The target is a tetratricopeptide repeat protein from Winogradskyella.

Target sequence: MSDICLNHIENYWKTRTKISNQLFEEKQFEKALIDYKNAIYRSEVLNNHPSSCKELGIPFAQIYLVSCNNLINTYEELGNLSEVEKMLKRKIYFILHFKNSEHTDKTILQSELSRAALAYLNFTEQEGGHNKKQTQLYKTLKSEIRS

Starting binder sequence: MLEKLKKEIEKVTDKNELADKGKDVWKVIKKLADKISKEEFDQVIDAYVDFNKELHKLVFGEDLDDEEEEEIFKKAVDKFKKAVELMLDIVNNK

This is the structural model for those sequences.
Amino acid sequence: MSDICLNHIENYWKTRTKISNQLFEEKQFEKALIDYKNAIYRSEVLNNHPSSCKELGIPFAQIYLVSCNNLINTYEELGNLSEVEKMLKRKIYFILHFKNSEHTDKTILQSELSRAALAYLNFTEQEGGHNKKQTQLYKTLKSEIRS
Amino acid sequence: MLEKLKKEIEKVTDKNELADKGKDVWKVIKKLADKISKEEFDQVIDAYVDFNKELHKLVFGEDLDDEEEEEIFKKAVDKFKKAVELMLDIVNNK
């Protein structure tokens, strides 16, 4: 009971995600985007409290990754490729940050990292250019994939 | 604690300090949760979410240049202030 607030936030996330999933299935992608954004903003609060989430059994990393994937899929349907790239990077940085944390399942994060890294590398190679930070992330991702 | 946070936020200059102050705001939210209405709690959470959205961009980075980072930092401080002021208004009207 020490974090009833976090349970409230998780329940809000579940509710918004269910609504958004229905809108997405009905091909109402602009409306789905609004509610998926509301959901991911709640999941970001959970990310600030990893120890409390672990104690409460709140799978904060899985929740955030589901939200990232939902936004990526929605932005793809809307043709907004710049937002797809931003979300792929955000997902990857999150995974790299929590990959070795005691508060997360390493196997799930490694699987998600592999998929996100391949998508990002394919995306950036098709675009043909890399800035300084993209180059460093590119090197890190290739090392993680080949190991 | 709210009046202290209101003063201290004016002196914060980096994202790590801002994140620490955000944890202090969360502590206040937890203490208020049993003392305010559900509608008031939802408003406080919405304000905290607005702050946390900007903080999350700073912490988990989208390859921000210095100008972008400064702009987001200013937005985060503004949202922090709005959350603190909302909680002060709620407490002072009890």

All structures here are computed, and every change in binding is a prediction rather than a measurement.

The first step, A33G in the binder's second helix, is superior to the starting design by the score. A33 only grazes target C5, and glycine keeps no steady contact, while binder K30 gains packing against target D3. Removing the methyl group may let this end of the helix settle closer, though the contacts say little about why. The variant becomes the template, the design on which further edits are made.

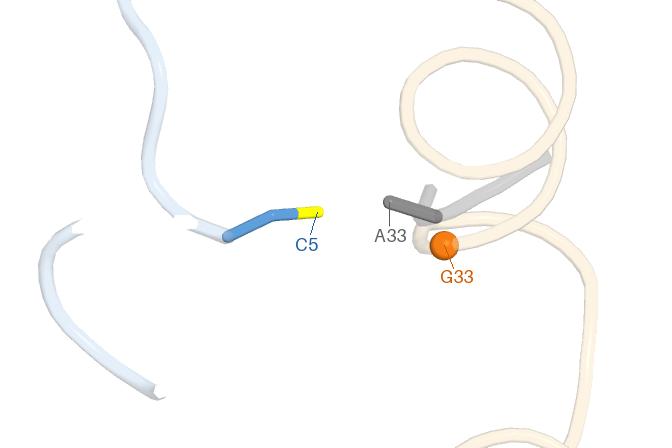
A33G beside target C5, with the old side chain in gray, the new one in orange and target residues in blue. Dashes in these pictures mark polar contacts in a single prediction; some don't hold up in repeat predictions, and the text doesn't count them.

L5I/K30Y/F41Y/H56Y is expected to reduce affinity greatly. In the template, binder L5 lies off the interface, K30 forms a salt bridge with target D3, F41 rests on target C5 and H8, and H56 sits against target E44 and Y64 while hydrogen bonding to N47. The variant cannot be placed reliably on the target, so no single edit can be blamed.

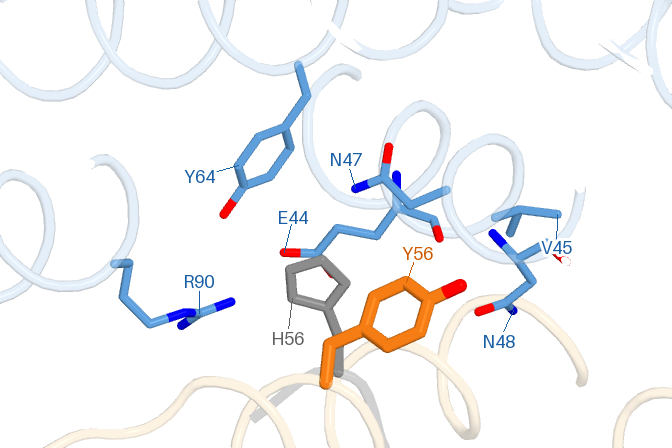
H56Y, overlaid on the template's pose, with target E44, N47, N48 and Y64.

K30E/F41L/H56Y/E62W is superior by the score. Binder E30 gives up the salt bridge to target D3 and lies against M1 and S2, while the smaller L41 only brushes target I4, C5 and H8. Y56 keeps the histidine's contacts with target E44, Y64 and N47, and the loop residue at 62 moves from target Y93 to R90, whose positive charge could suit a tryptophan ring.

Elsewhere, binder D34 gains contact with target I4, while binder N52 and L64 each lose a hydrogen bond and F60 leaves target F98. The gain cannot be assigned to one edit, but H56Y is evidently tolerable in this company. All four edits join the template.

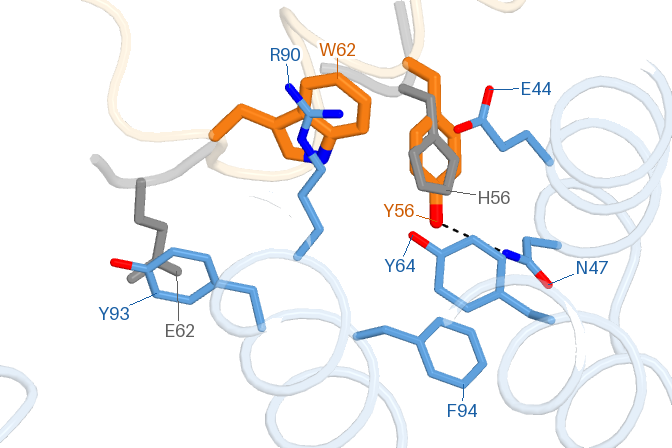
H56Y and E62W with target E44, N47, Y64, R90 and Y93.

With E30Y/D34I/E40M/G61D, affinity is expected to fall. Binder Y30 stays on target M1 and S2 and adds a hydrogen bond to the M1 backbone, I34 has only slight contact with target I4, and M40 remains off the interface. Binder D61 gains a salt bridge with target R90. The new polar contacts look favorable and do not explain the loss. The template is kept.

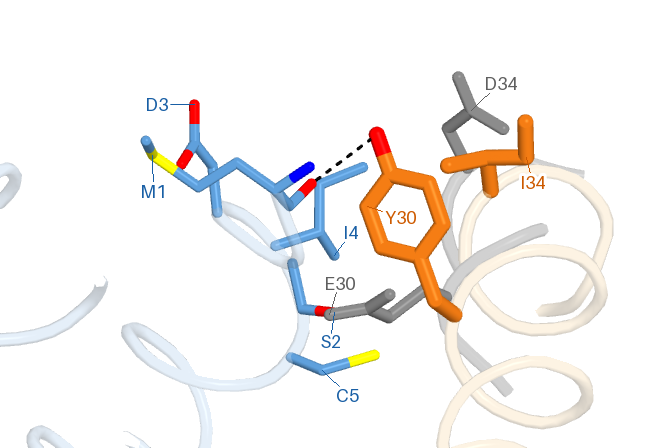
E30Y and D34I near target M1, S2, D3 and I4.

Y48K/Y56Q/F60L/D63E is far inferior by the score, and no dependable bound structure emerges. It removes three binder rings at once: Y48 on target V45, Y56 on E44 and Y64, and F60 on H97. It also lengthens the acid that pairs with target K89. Losing so much aromatic packing is a plausible cause.

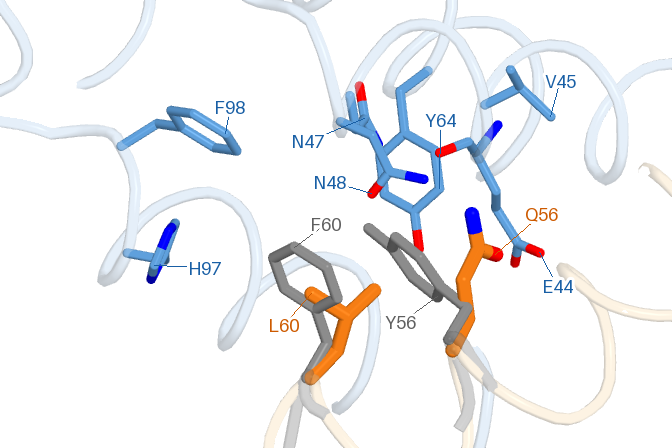
Y56Q and F60L, overlaid on the template's pose, with target E44, N47, Y64, H97 and F98.

D42E, in the binder's third helix, leaves expected affinity about the same. Aspartate hydrogen bonds to target H8, whereas the longer glutamate simply lies against it. That particular bond seems dispensable, and the template keeps D42.

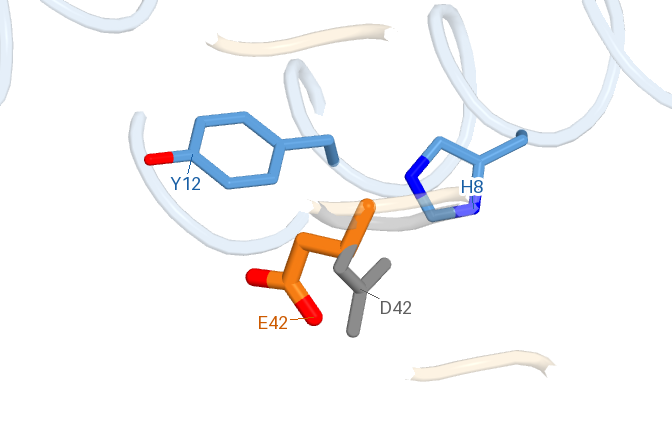
D42E beside target H8 and Y12.

D34E is level with the template by the score. This binder loop residue shifts its contact from target I4 to S2. Either acid appears to fit beside the start of the target chain, and the edit is not carried forward.

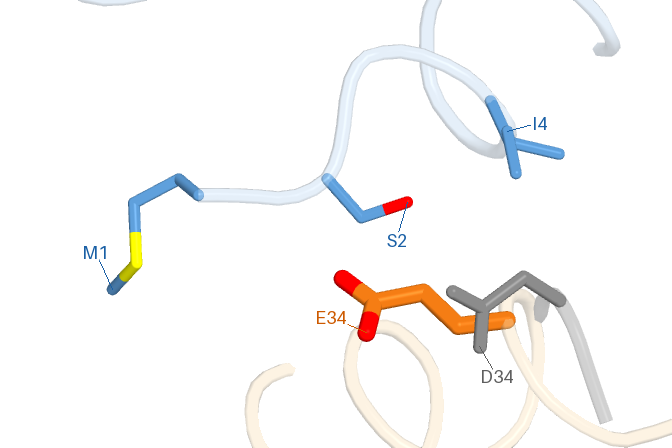
D34E with target M1, S2 and I4.

A large drop in affinity is expected from I45F/V49Q/N52A/F60D, for which the binding arrangement is uncertain. In the template, binder I45 contacts target H8, V49 fits against Y41 and R42, N52 hydrogen bonds to N48, and F60 leans on H97. Added bulk, polar groups in place of nonpolar ones and the missing amide could each contribute.

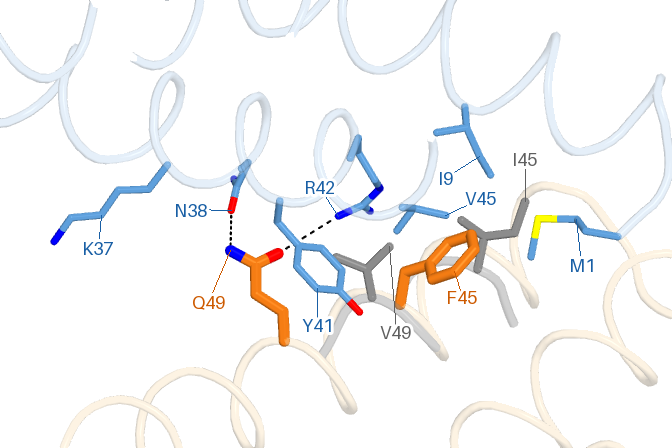
I45F and V49Q among target I9, Y41, R42 and V45.

By the score, E30W/D42S/V49P/Y56L is much inferior, and it has no reliable placement on the target. The edits alter the binder residues facing target M1 and S2, H8, Y41 and R42, and E44 and Y64. Proline is a natural suspect, since it would disrupt backbone hydrogen bonding in the middle of the third helix, but it is not tested alone.

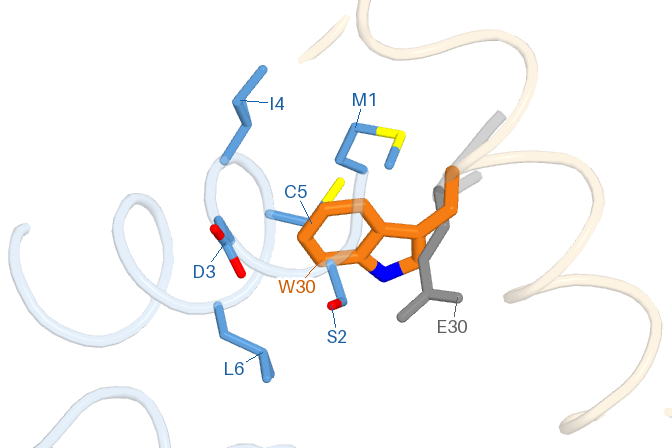
E30W, overlaid on the template's pose, near target M1, S2, D3 and C5.

V49L by itself is expected to reduce affinity sharply. Valine packs against both target Y41 and R42, but leucine retains only R42. New contacts from binder Y56 to target N47 and from binder F60 to target F98 do not compensate. The site apparently needs valine's compact shape, and one extra carbon may be enough to shift the helix. V49 stays.

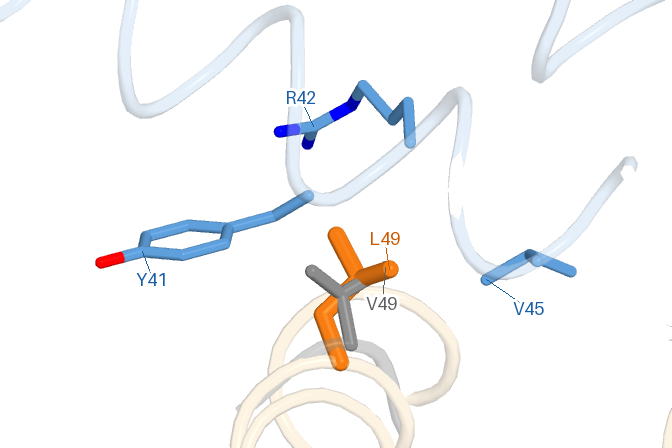
V49L with target Y41, R42 and V45.

K53D, one helical turn along, is also far inferior by the score. Both side chains touch target Y41, but aspartate brings a negative charge close to target E44. Repulsion between the two acids probably accounts for part of the loss, and the template keeps its lysine.

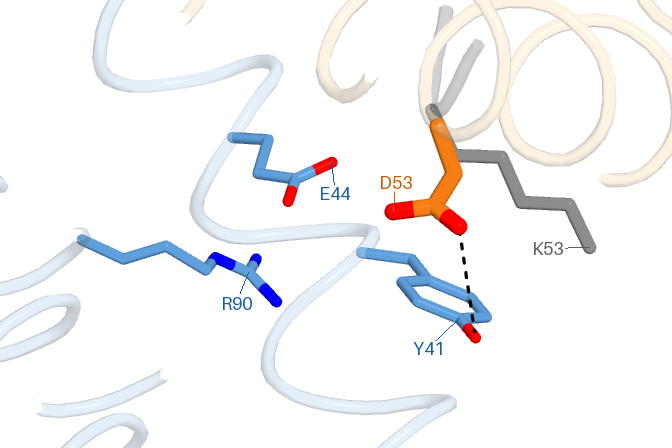
K53D beside target Y41, E44 and R90.

E30L is expected to lower affinity substantially. Glutamate lies against target M1 and S2, while leucine keeps M1 and trades S2 for C5. A polar side chain may suit this end of the target chain better, although such a modest change in contacts hardly explains the size of the drop. Binder D34 also leaves target I4, but that happens with D42E at no apparent cost.

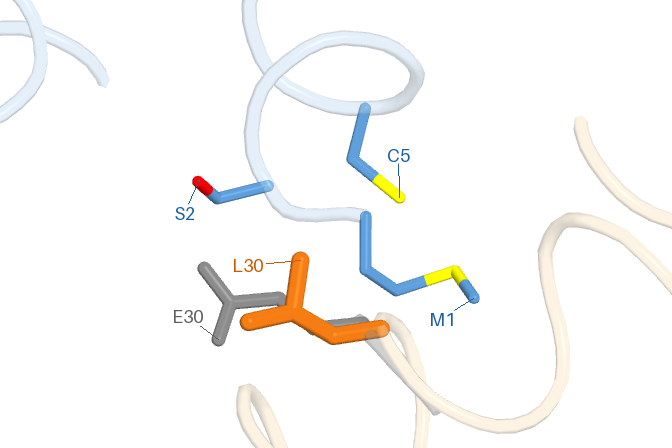
E30L near target M1, S2 and C5.

Y56K proves inferior by the score. Binder K56 still lies against target E44, but it loses Y64 and moves its hydrogen bond from N47 to N48. Although a positive charge might seem a good match for E44, no salt bridge appears. A ring that spans E44 and Y64 seems more useful, so Y56 is retained.

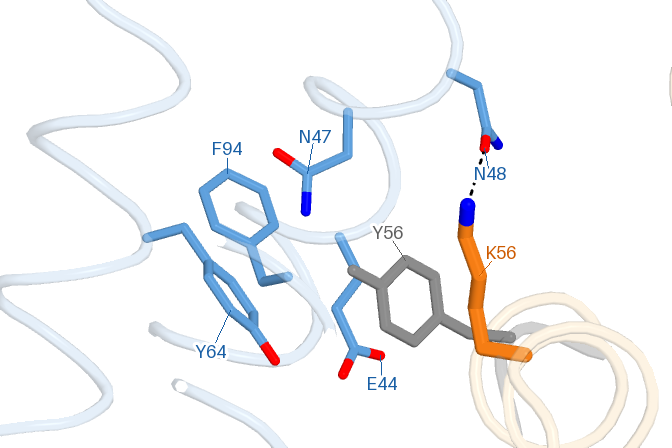
Y56K with target E44, N47, N48 and Y64.

L64F makes no real difference to expected affinity. Leucine in this binder loop only skims target K133, and phenylalanine has no lasting contact at all. The side chain seems to matter little, and the template is unchanged.

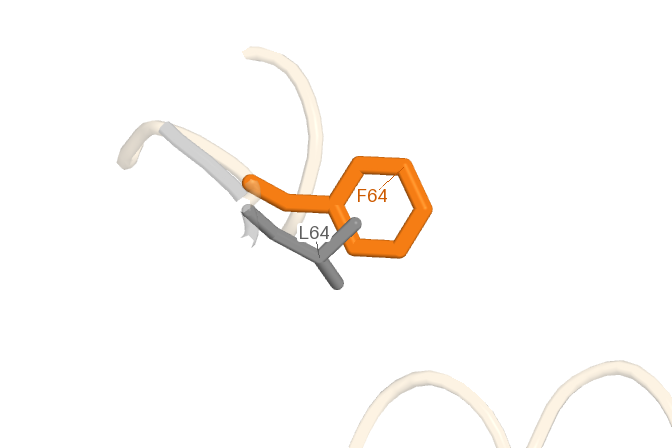
L64F, with no target residue close enough to be drawn.

L41H/Y48L/K53T/D63L is far inferior by the score and yields no trustworthy complex. Binder L41 has little contact to lose, but Y48 covers target V45, K53 lies on Y41, and D63 both pairs with K89 and hydrogen bonds to Y93. Leucine at 63 can make neither polar interaction, though its share of the loss is unknown.

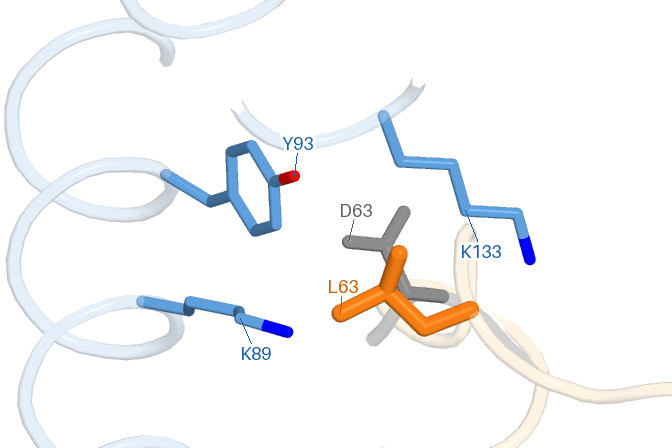
D63L with target K89, Y93 and K133.

K53L is expected to reduce affinity, though less severely than K53D. Leucine still packs against target Y41, so that contact alone is not enough. The order of lysine, then leucine, then aspartate suggests that charge matters near target E44, with positive preferred and negative most costly. K53 remains.

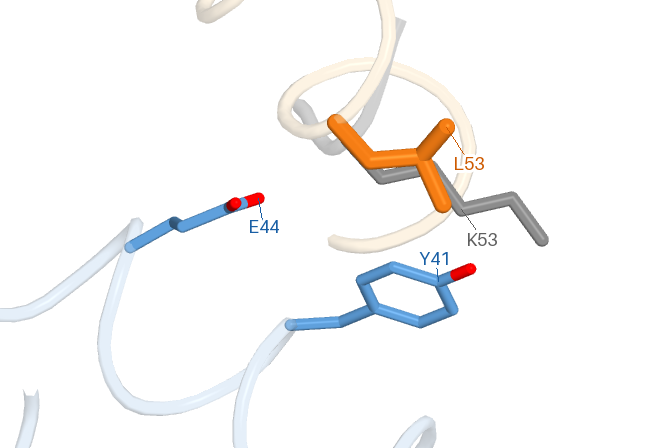
K53L beside target Y41 and E44.

For E30R/Y56L/F60W/D63H, a steep reduction in affinity is expected. Binder R30 forms a salt bridge with target D3, and W60 spreads from target H97 onto N47, Y64, F94 and F98. Binder H63 hydrogen bonds to target Y93 and reaches Q136 and L137, but loses the K89 salt bridge. L56 keeps target E44 and gives up Y64 and N47.

Contacts also shift along the third helix, where binder D42 and I45 turn to target R42 and binder N52 leaves target V45. The many new contacts do not rescue the variant, perhaps because the ring at 56 and the acid at 63 are worth more. None of these edits is kept.

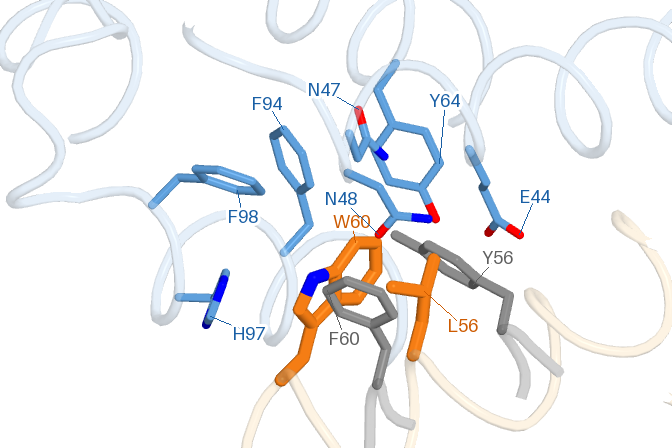
F60W and Y56L among target E44, N47, Y64, F94, H97 and F98.

I45S is roughly equal to the template by the score. Isoleucine packs against target H8, whereas serine only brushes H8 and I9. Binder I29 and F60 gain contacts with target C5 and F94, respectively, which may offset the lost packing. The template keeps I45.

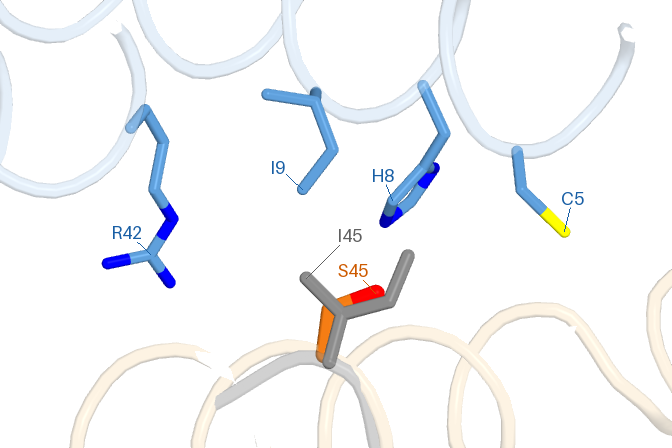
I45S with target C5, H8, I9 and R42.

The best design overall is the template from the third step, carrying K30E/A33G/F41L/H56Y/E62W. It is far superior to the starting design by the score, and its interface is modelled with confidence.

Final binder sequence: MLEKLKKEIEKVTDKNELADKGKDVWKVIEKLGDKISKEELDQVIDAYVDFNKELYKLVFGWDLDDEEEEEIFKKAVDKFKKAVELMLDIVNNK

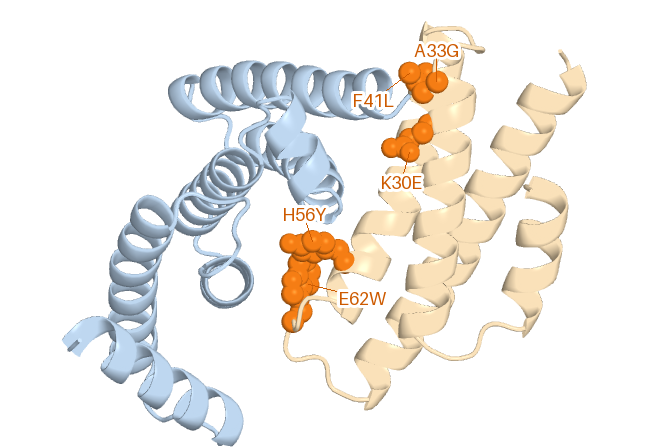
The final complex, with the target in pale blue, the binder in pale orange and side chains that differ from the start as orange spheres.

Against this target, the predictions favor a binder whose third helix fits closely along target Y41 to N48. Single edits point to a compact valine at binder 49 against target Y41 and R42, a positive lysine at 53 near target E44, and a ring at 56 that reaches target Y64 and hydrogen bonds to N47. At binder 30, beside target M1 and S2, glutamate is preferred to leucine, and at 33 glycine is preferred to alanine.

Other modelled contacts are never tested singly. Binder W26 rests on target C5, L6, I9, V45 and H49, and binder Y48 and N52 also meet target V45. The binder's acids D46 and D63 pair with target R42 and K89, and its rings F60 and W62 lie on target H97 and R90. Binder positions 34, 42, 45 and 64 tolerate the single edits tried.

The predictions argue against leucine at binder 30 or 49, an acid or leucine at 53, lysine at 56, and replacing several of the aromatic contacts together. Extra contacts alone do not make a design superior.